Scientist: A tryptophan on a loop marks this site on our target, the Mu-like prophage protein gp16 from Treponema.

The target sequence is: MDKRSNRSRLISLIHAQKNSAGLDEETYRLIVSGATGKHSCSECSMKELKEIFSDLNSVLSKQGKECYSFYPRWENPSMCDAVTARAKKLLGKDWKKRLDLFAKSRFKKDSYTKCDNNELKSVMAFLSKIDRKERVAK

The starting minibinder, 76 residues long, is: GPTLAEQYEAIEEEEDIEDEEQMERLFALTSEFAEEQVGEVETEEDFQELVAEHAGDNEELQPLLKYYLNEFLEAQ

Structure prediction before any mutation:
């Protein structure tokens, strides 16, 4: 099974399109910056990468060459999405600031989104502690 | 018997459980369910239907179940 992320697989296809279209590095970078305002695929969101992919297929089509297809795998949400849902429910509108402060204090990370899955499990337990404390205070 | 979402919410509502024990049980429940069901997931449609059926509208359980399903899919 191909274990690469959808992002990595899409970037690989973009590089294949560049090579098939015969684009030099300068022209390729102009296409990327023209589509996204960014200097490389590493800076791009999935939405921006899909725009580059579509633009490069248009280049191939105008050259009379075969276009590429991208078949994404299922989305792979991190433990972060569960943490986000729990935090929004329990902490209200300041949820992200409070999570980021906890992650910085406990794990030396600038944001909870930089935490690994074990660290995020600890964040989930922290949220349960706050919820119980606030329920008792009522 | 009770659905995954019902079991999840029952653990969330338990009194006198330590916070870390509660989370370990919620993770184990969801992980074990995902491991049992992963063999049924062949398409994106299967994935989304399984999550919708078993997590229902539980906004926390939905992404947690997705996380564990993907973890086991990647291990195959």
């Amino acid at each position: 099974m191909d274990k690469r992320s959808n992002r990595s697989r899409l970037i690989s296809l973009i590089h294949a399109q560049k090579n098939s279209a015969g684009l030099d590095e300068e022209t390729y970078r102009l296409i990327v910056s023209g589509a996204t305002g960014k200097h490389s695929c590493s800076e791009c969101s999935m939405k921006e990468l899909k725009e580059i992919f579509s633009d490069l297929n248009s280049v191939l089509s105008k050259q009379g060459k075969e276009c590429y297809s991208f078949y994404p795998r299922w989305e792979n949400p991190s433990m972060c999405d569960a943490v986000t849902a729990r935090a929004k429910k329990l902490l209200g509108k300041d949820w992200k600031k409070r999570l980021d402060l906890f992650a910085k204090s406990r794990f030396k990370k600038d944001s909870y989104t930089k935490c690994d899955n074990n660290e995020l499990k600890s964040v989930m337990a922290f949220l349960s502690k706050i919820d119980r404390k606030e329920r008792v205070a009522k | 018997g009770p659905t995954l979402a019902e079991q999840y919410e029952a653990i969330e509502e338990e009194e006198d459980i330590e916070d870390e024990e509660q989370m370990e049980r919620l993770f184990a429940l969801t992980s074990e369910f995902a491991e049992e069901q992963v063999g049924e997931v062949e398409t994106e449609e299967d994935f989304q239907e399984l999550v919708a059926e078993h997590a229902g509208d539980n906004e926390e359980l939905q992404p947690l179940l997705k996380y564990y399903l993907n973890e086991f899919l990647e291990a195959q």

Colleague: Every structure and binding outcome we discuss is computed, not measured. Each candidate is compared with the reference, the best design so far.

Scientist: In binder helix 4, Leu64 rests against target Met79 and Ala82, and Glu74 grazes target Asn76. Is binding preserved, improved, or reduced following L64K with E74L?

Colleague: Reduced, in the prediction, with no reliable bound arrangement. Burying lysine's charge in a nonpolar patch is a plausible cause, though either substitution could be responsible.

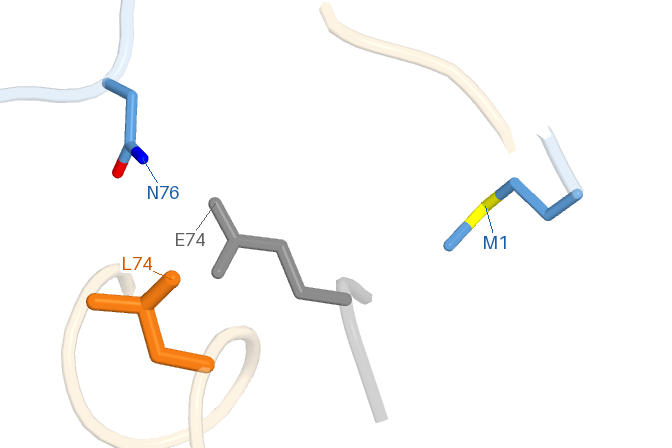
E74L is overlaid on the earlier pose near target Met1 and Asn76, with the old side chain gray, the new one orange and target residues blue. These views use one predicted model apiece and draw its polar contacts as dashes; the text goes by what most predictions agree on, which may be fewer bonds.

Scientist: Binder Leu73, also in helix 4, lies against that tryptophan, target Trp74. Does the L73M variant hold on more tightly?

Colleague: Seemingly not; its predicted grip loosens, and its placement becomes uncertain. Both side chains are hydrophobic, so the contacts offer no clear explanation.

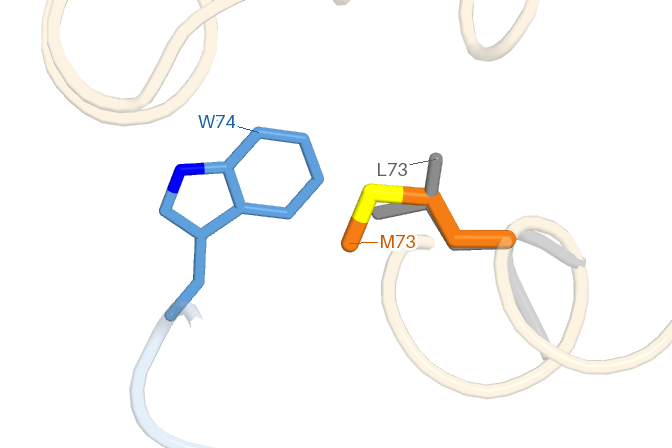
L73M is overlaid on the earlier pose beside target Trp74.

Scientist: Glu14, in the loop after binder helix 1, has no lasting target contact. Might E14R be expected to bind more poorly?

Colleague: No; predicted binding is similar. Arginine finds no steady partner either, which probably explains why reversing the charge matters little here. The reference keeps Glu14.

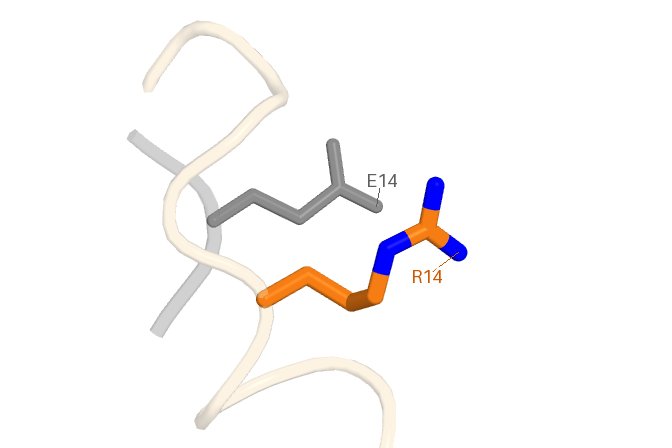
E14R is shown with no target residue close enough to draw.

Scientist: Binder Glu20 in helix 2 brushes target Ala125. Binder Tyr67 in helix 4 lies against target Ser78, Met79 and Asn117, hydrogen bonding to the last. Verdict on E20N with Y67R?

Colleague: Detrimental, as modelled, with no dependable pose. Arginine may be a poor replacement for a ring that both packs and positions a hydrogen bond, but E20N could contribute.

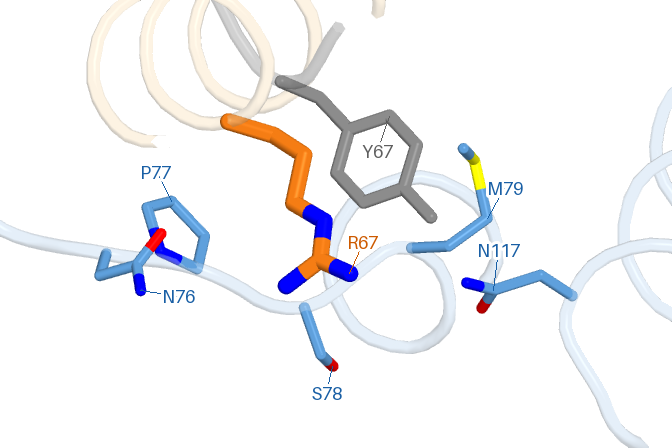
Y67R is shown with target Asn76, Pro77, Ser78, Met79 and Asn117.

Scientist: Phe27 in binder helix 2 sits against target Lys121 and Met124. Does F27L preserve, improve, or reduce binding?

Colleague: It reduces predicted binding, and the docking becomes unclear. Leucine is hydrophobic but smaller, so it probably cannot cover the methionine and the lysine's carbon chain as the ring does.

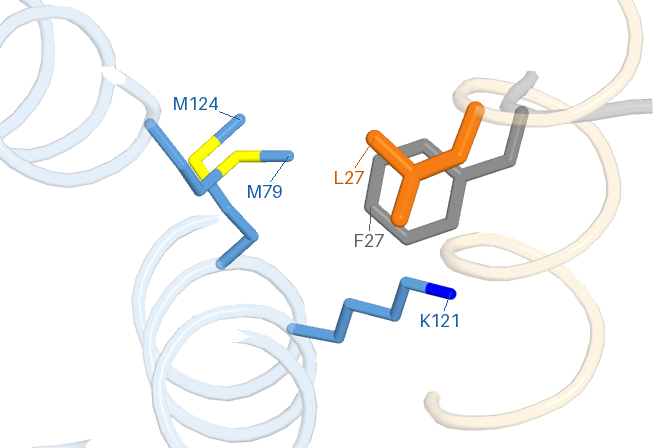
F27L is shown with target Met79, Lys121 and Met124.

Scientist: Binder loop residue Asp19 contacts target Ser128 and Lys129 and forms a salt bridge with Arg132. Does D19G hold the target more tightly?

Colleague: Seemingly yes, by a large predicted margin, and it becomes the reference. The Gly19 backbone hydrogen bonds to target Ser128. Binder Glu12 and Glu14 gain backbone hydrogen bonds with target Arg132, and binder Glu13 pairs with target Arg135, although binder Asn70 loses its bond to the target's Glu75 backbone. Removing aspartate may let the whole loop settle along the target helix.

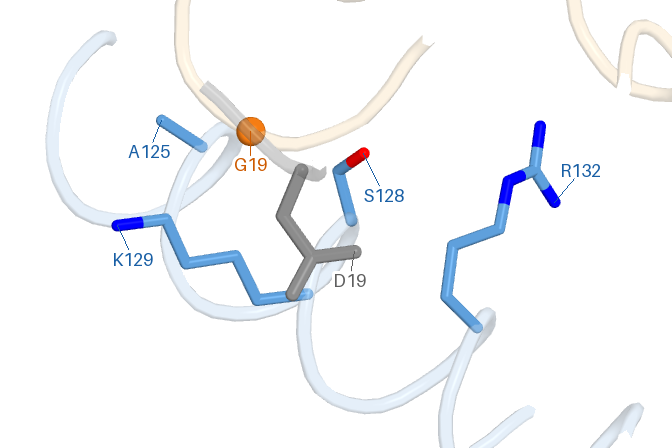
D19G is shown with target Ala125, Ser128, Lys129 and Arg132.

Scientist: Binder Phe27 now touches target Met79 as well as Lys121 and Met124, while Glu59 in helix 4 skims target Ala85. Might F27W with E59Y bind more poorly?

Colleague: Yes, much poorer binding is expected, and no convincing pose emerges. Tryptophan may be too bulky for a spot that fits phenylalanine, though its effect cannot be separated from E59Y.

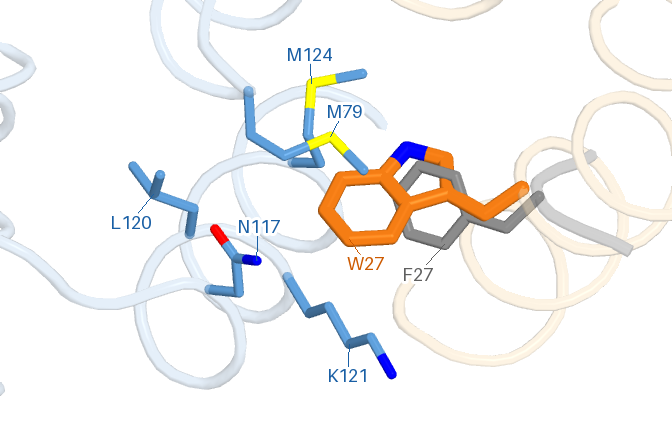
F27W is shown with target Met79, Asn117, Leu120, Lys121 and Met124.

Scientist: Binder Glu20 rests on target Ala125. Lys66, in binder helix 4, touches target Pro77 and forms a salt bridge with Glu75. Verdict on E20A with K66R?

Colleague: Detrimental, by prediction. Ala20 only grazes target Lys129, and Arg66 has no steady contact despite keeping the charge. Binder Glu15 gains a backbone hydrogen bond with target Arg132, but salt bridges from binder Glu13 to target Arg135 and binder Glu74 to target Arg73 disappear. The losses probably outweigh the gain.

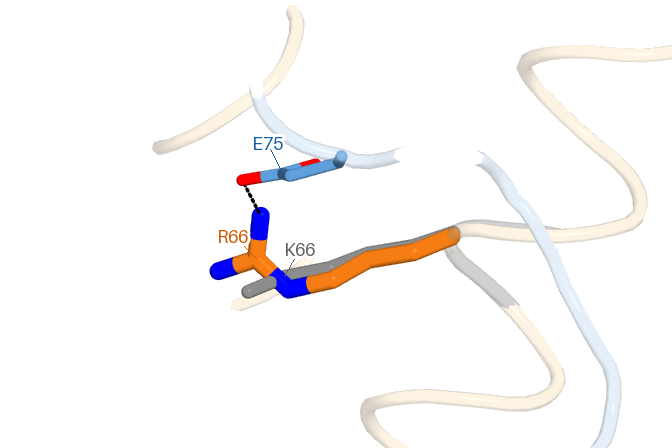
K66R is shown near target Glu75, with the old binder overlaid on the new pose.

Scientist: Binder Glu14 now has its backbone bond with target Arg132, and Tyr68 in helix 4 lightly touches target Met79 and Lys121. Is binding preserved, improved, or reduced following E14R with Y68I?

Colleague: Greatly reduced, in the prediction, with no trustworthy placement. The earlier tolerance of E14R casts suspicion on losing the ring. However, the loop now engages a target arginine that could repel another, so either substitution may matter.

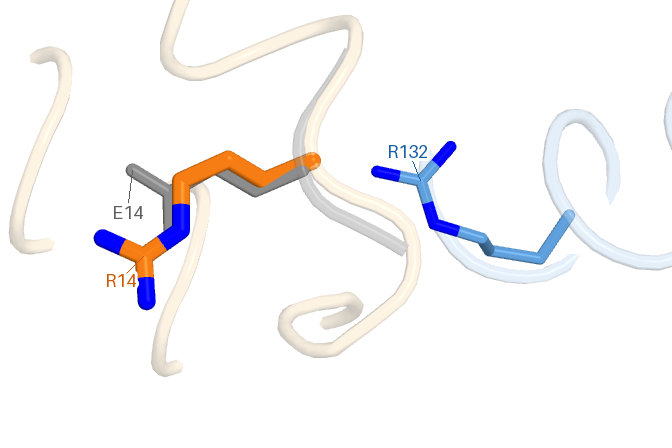
E14R is overlaid on the earlier pose beside target Arg132.

Scientist: Glu12 in binder helix 1 forms a salt bridge with target Arg86 and a backbone bond with Arg132, which binder loop residue Glu18 also touches. Does E12H with E18R hold on more tightly?

Colleague: Seemingly not; the modelled grip loosens. His12 touches target Arg86 without the salt bridge and makes a backbone bond with Arg135, while Arg18 hardly reaches target Arg132. Despite some new contacts elsewhere, binder Glu13 loses its salt bridge and Gly19 its hydrogen bond. This arginine-rich surface likely prefers acidic partners.

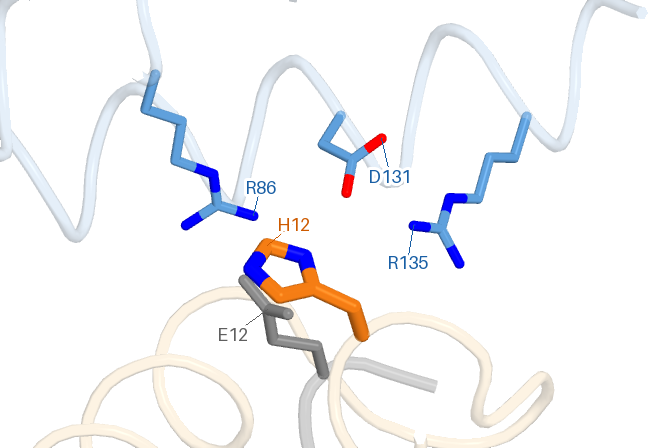
E12H is shown with target Arg86, Asp131 and Arg135.

Scientist: Glu60 in binder helix 4 lies against target Met124 and Arg86, pairing with the arginine's charge. Binder Tyr68 still brushes target Met79 and Lys121. Might E60D with Y68F bind more poorly?

Colleague: Yes, far poorer binding is expected, and the pose is unresolved. Both substitutions look conservative, but aspartate may be too short for the salt bridge, or the tyrosine hydroxyl may matter more than its contacts suggest.

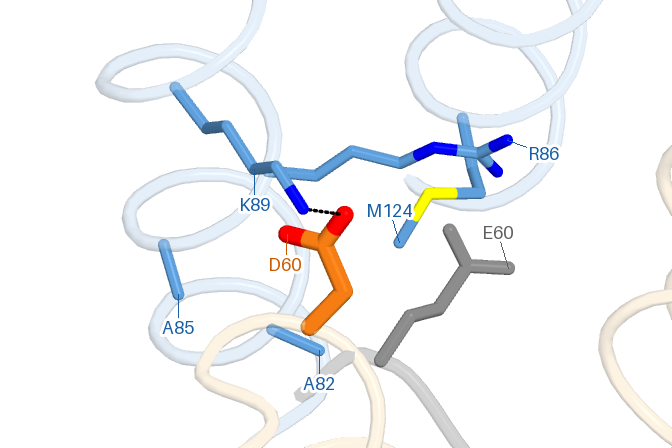
E60D is shown with target Ala82, Ala85, Arg86, Lys89 and Met124.

Scientist: Ile11 in binder helix 1 makes only glancing contact with target Arg132. Verdict on I11E?

Colleague: Strongly detrimental, as computed, leaving no reliable pose. That faint contact does not explain it; perhaps isoleucine supports the binder's own fold.

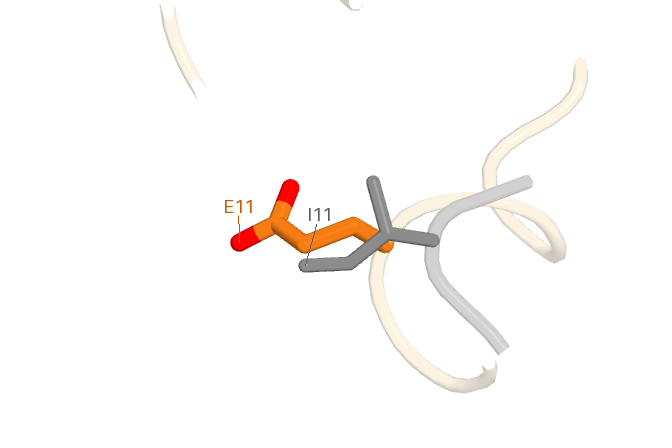
I11E is shown with no target residue near enough to draw.

Scientist: Met23 in binder helix 2 contacts target Arg86, Met124, Ala125 and Ser128, while binder loop residue Thr43 grazes target Trp74. Is binding preserved, improved, or reduced following M23V with T43S?

Colleague: Greatly improved, the prediction says, and both enter the reference. Val23 sits against target Lys121, Met124 and Ala125, while Ser43 still only grazes the tryptophan. Binder Asn70 regains its bond to target Glu75 and binder Glu60 reaches target Ala82, although the binder's Glu13 salt bridge and some helix 4 packing go. Compact valine may seat the helix better, but neither substitution is tested alone.

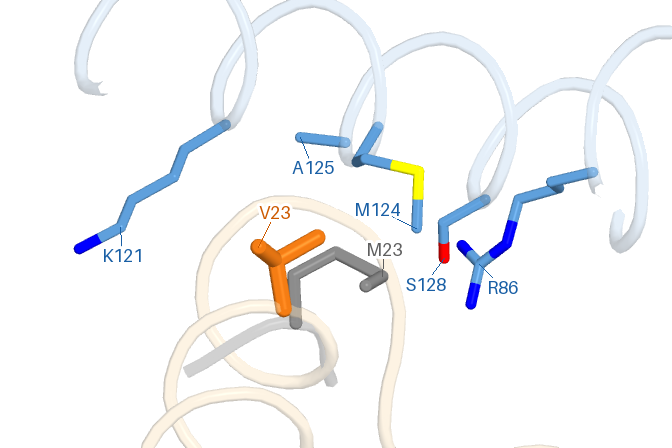
M23V is shown with target Arg86, Lys121, Met124, Ala125 and Ser128.

Scientist: Next door, binder Gln22 hydrogen bonds to target Arg86 and Ser128. Does Q22A hold on more tightly?

Colleague: Seemingly not; its predicted grip loosens sharply. Alanine just brushes target Ser128 and Arg132, and binder Gly19 also loses its hydrogen bond. The glutamine amide probably ties two target helices to the binder and steadies the nearby loop, which a methyl group cannot do.

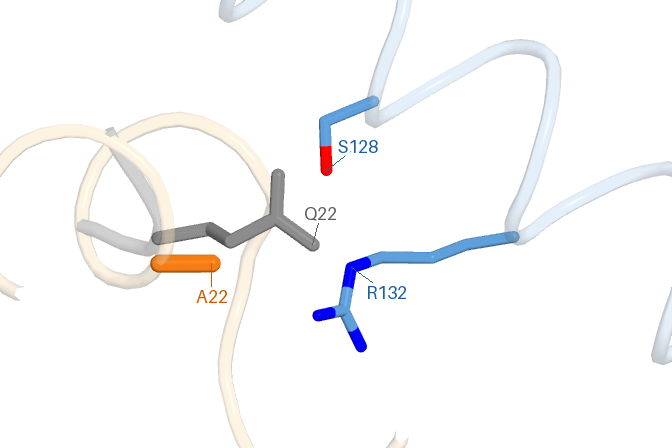
Q22A is shown with target Ser128 and Arg132, with the old binder overlaid on the new pose.

Scientist: Binder Val23 contacts target Lys121, Met124 and Ala125, and binder Glu60 contacts target Ala82, Met124 and its salt bridge partner Arg86. Might V23W with E60I bind more poorly?

Colleague: Yes, much poorer binding is expected, with no settled docking. Tryptophan may crowd the target helix, and isoleucine cannot form a salt bridge. Either could account for it.

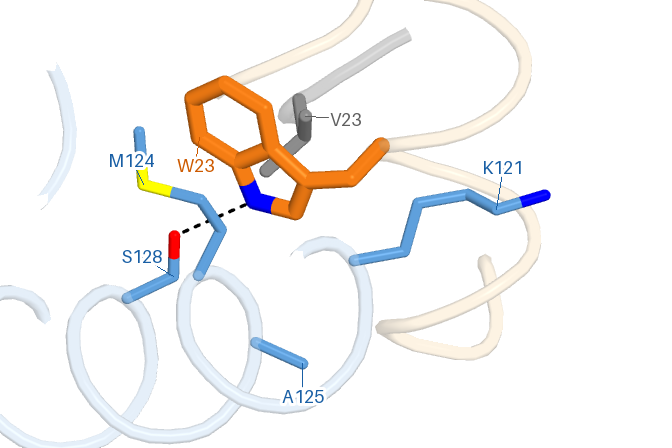
V23W is shown with target Lys121, Met124, Ala125 and Ser128.

Scientist: In binder helix 4, Pro63 rests on target Asp81 and Ala82, and Leu73 now touches target Tyr71 and Trp74. Verdict on P63L with L73M?

Colleague: Beneficial, as modelled, so both join the reference. Leu63 keeps proline's contacts and adds target Pro77, while Met73 retains only target Trp74. Binder Glu13 regains its salt bridge and binder Asn70 bonds to target Asn76, though contacts with target Arg73 are lost. L73M alone fares worse in the starting design, so leucine's reach and better fit in a helix may drive the gain, but the background differs.

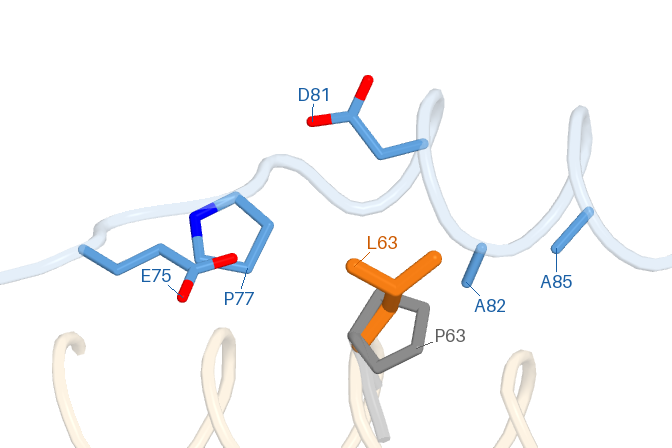
P63L is shown with target Glu75, Pro77, Asp81, Ala82 and Ala85, with the old binder overlaid on the new pose.

Scientist: Binder Gly19 bonds through its backbone to target Ser128. Is binding preserved, improved, or reduced following G19Y?

Colleague: Preserved, by prediction, and the reference keeps glycine. Tyrosine lies across target Ala125, Ser128, Lys129 and Arg132, while hydrogen bonds with that arginine shift from binder Glu12 and Glu14 to Glu15 and Gln22. Since a large ring does about as well, the earlier gain probably reflects losing aspartate more than glycine's size or flexibility.

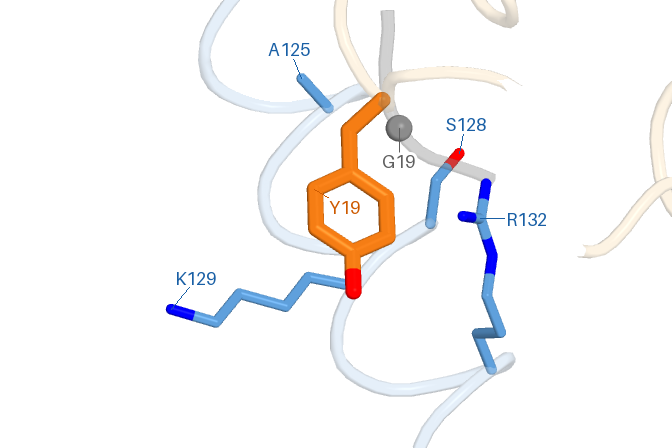
G19Y is shown with target Ala125, Ser128, Lys129 and Arg132.

Scientist: Which design is best overall?

Colleague: The one carrying D19G, M23V, T43S, P63L and L73M. It is predicted to bind far better than the start, with a confidently modelled interface.

Its sequence is: GPTLAEQYEAIEEEEDIEGEEQVERLFALTSEFAEEQVGEVESEEDFQELVAEHAGDNEELQLLLKYYLNEFMEAQ

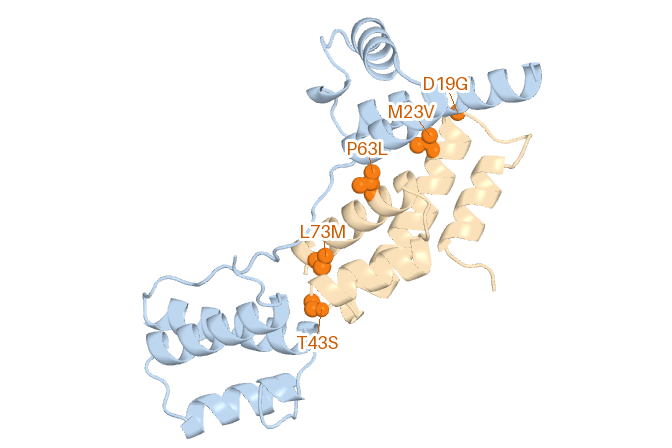
The final complex shows the target in pale blue and the binder in pale orange, with side chains that differ from the start as orange spheres.

Scientist: What does this target want from a binder?

Colleague: The predictions favor a closely fitted hydrophobic center: binder Phe27 and compact Val23 against target Met124, with binder Leu63, Leu64 and Tyr67 along the target stretch from Pro77 to Ala82. Binder Val41, Phe47 and Met73 cover target Trp74.

Around that center, they favor binder Gln22 for hydrogen bonds, binder Glu12 and Glu60 facing target Arg86, and an acidic stretch whose backbone meets target Arg132, with glycine or tyrosine rather than aspartate at binder position 19.

Single substitutions argue against shrinking binder Phe27 or Gln22, or putting glutamate in place of Ile11. Paired ones suggest, less firmly, avoiding tryptophan at binder positions 23 and 27, positive charge at 64 and 67, and replacement of the glutamates at 12 and 60.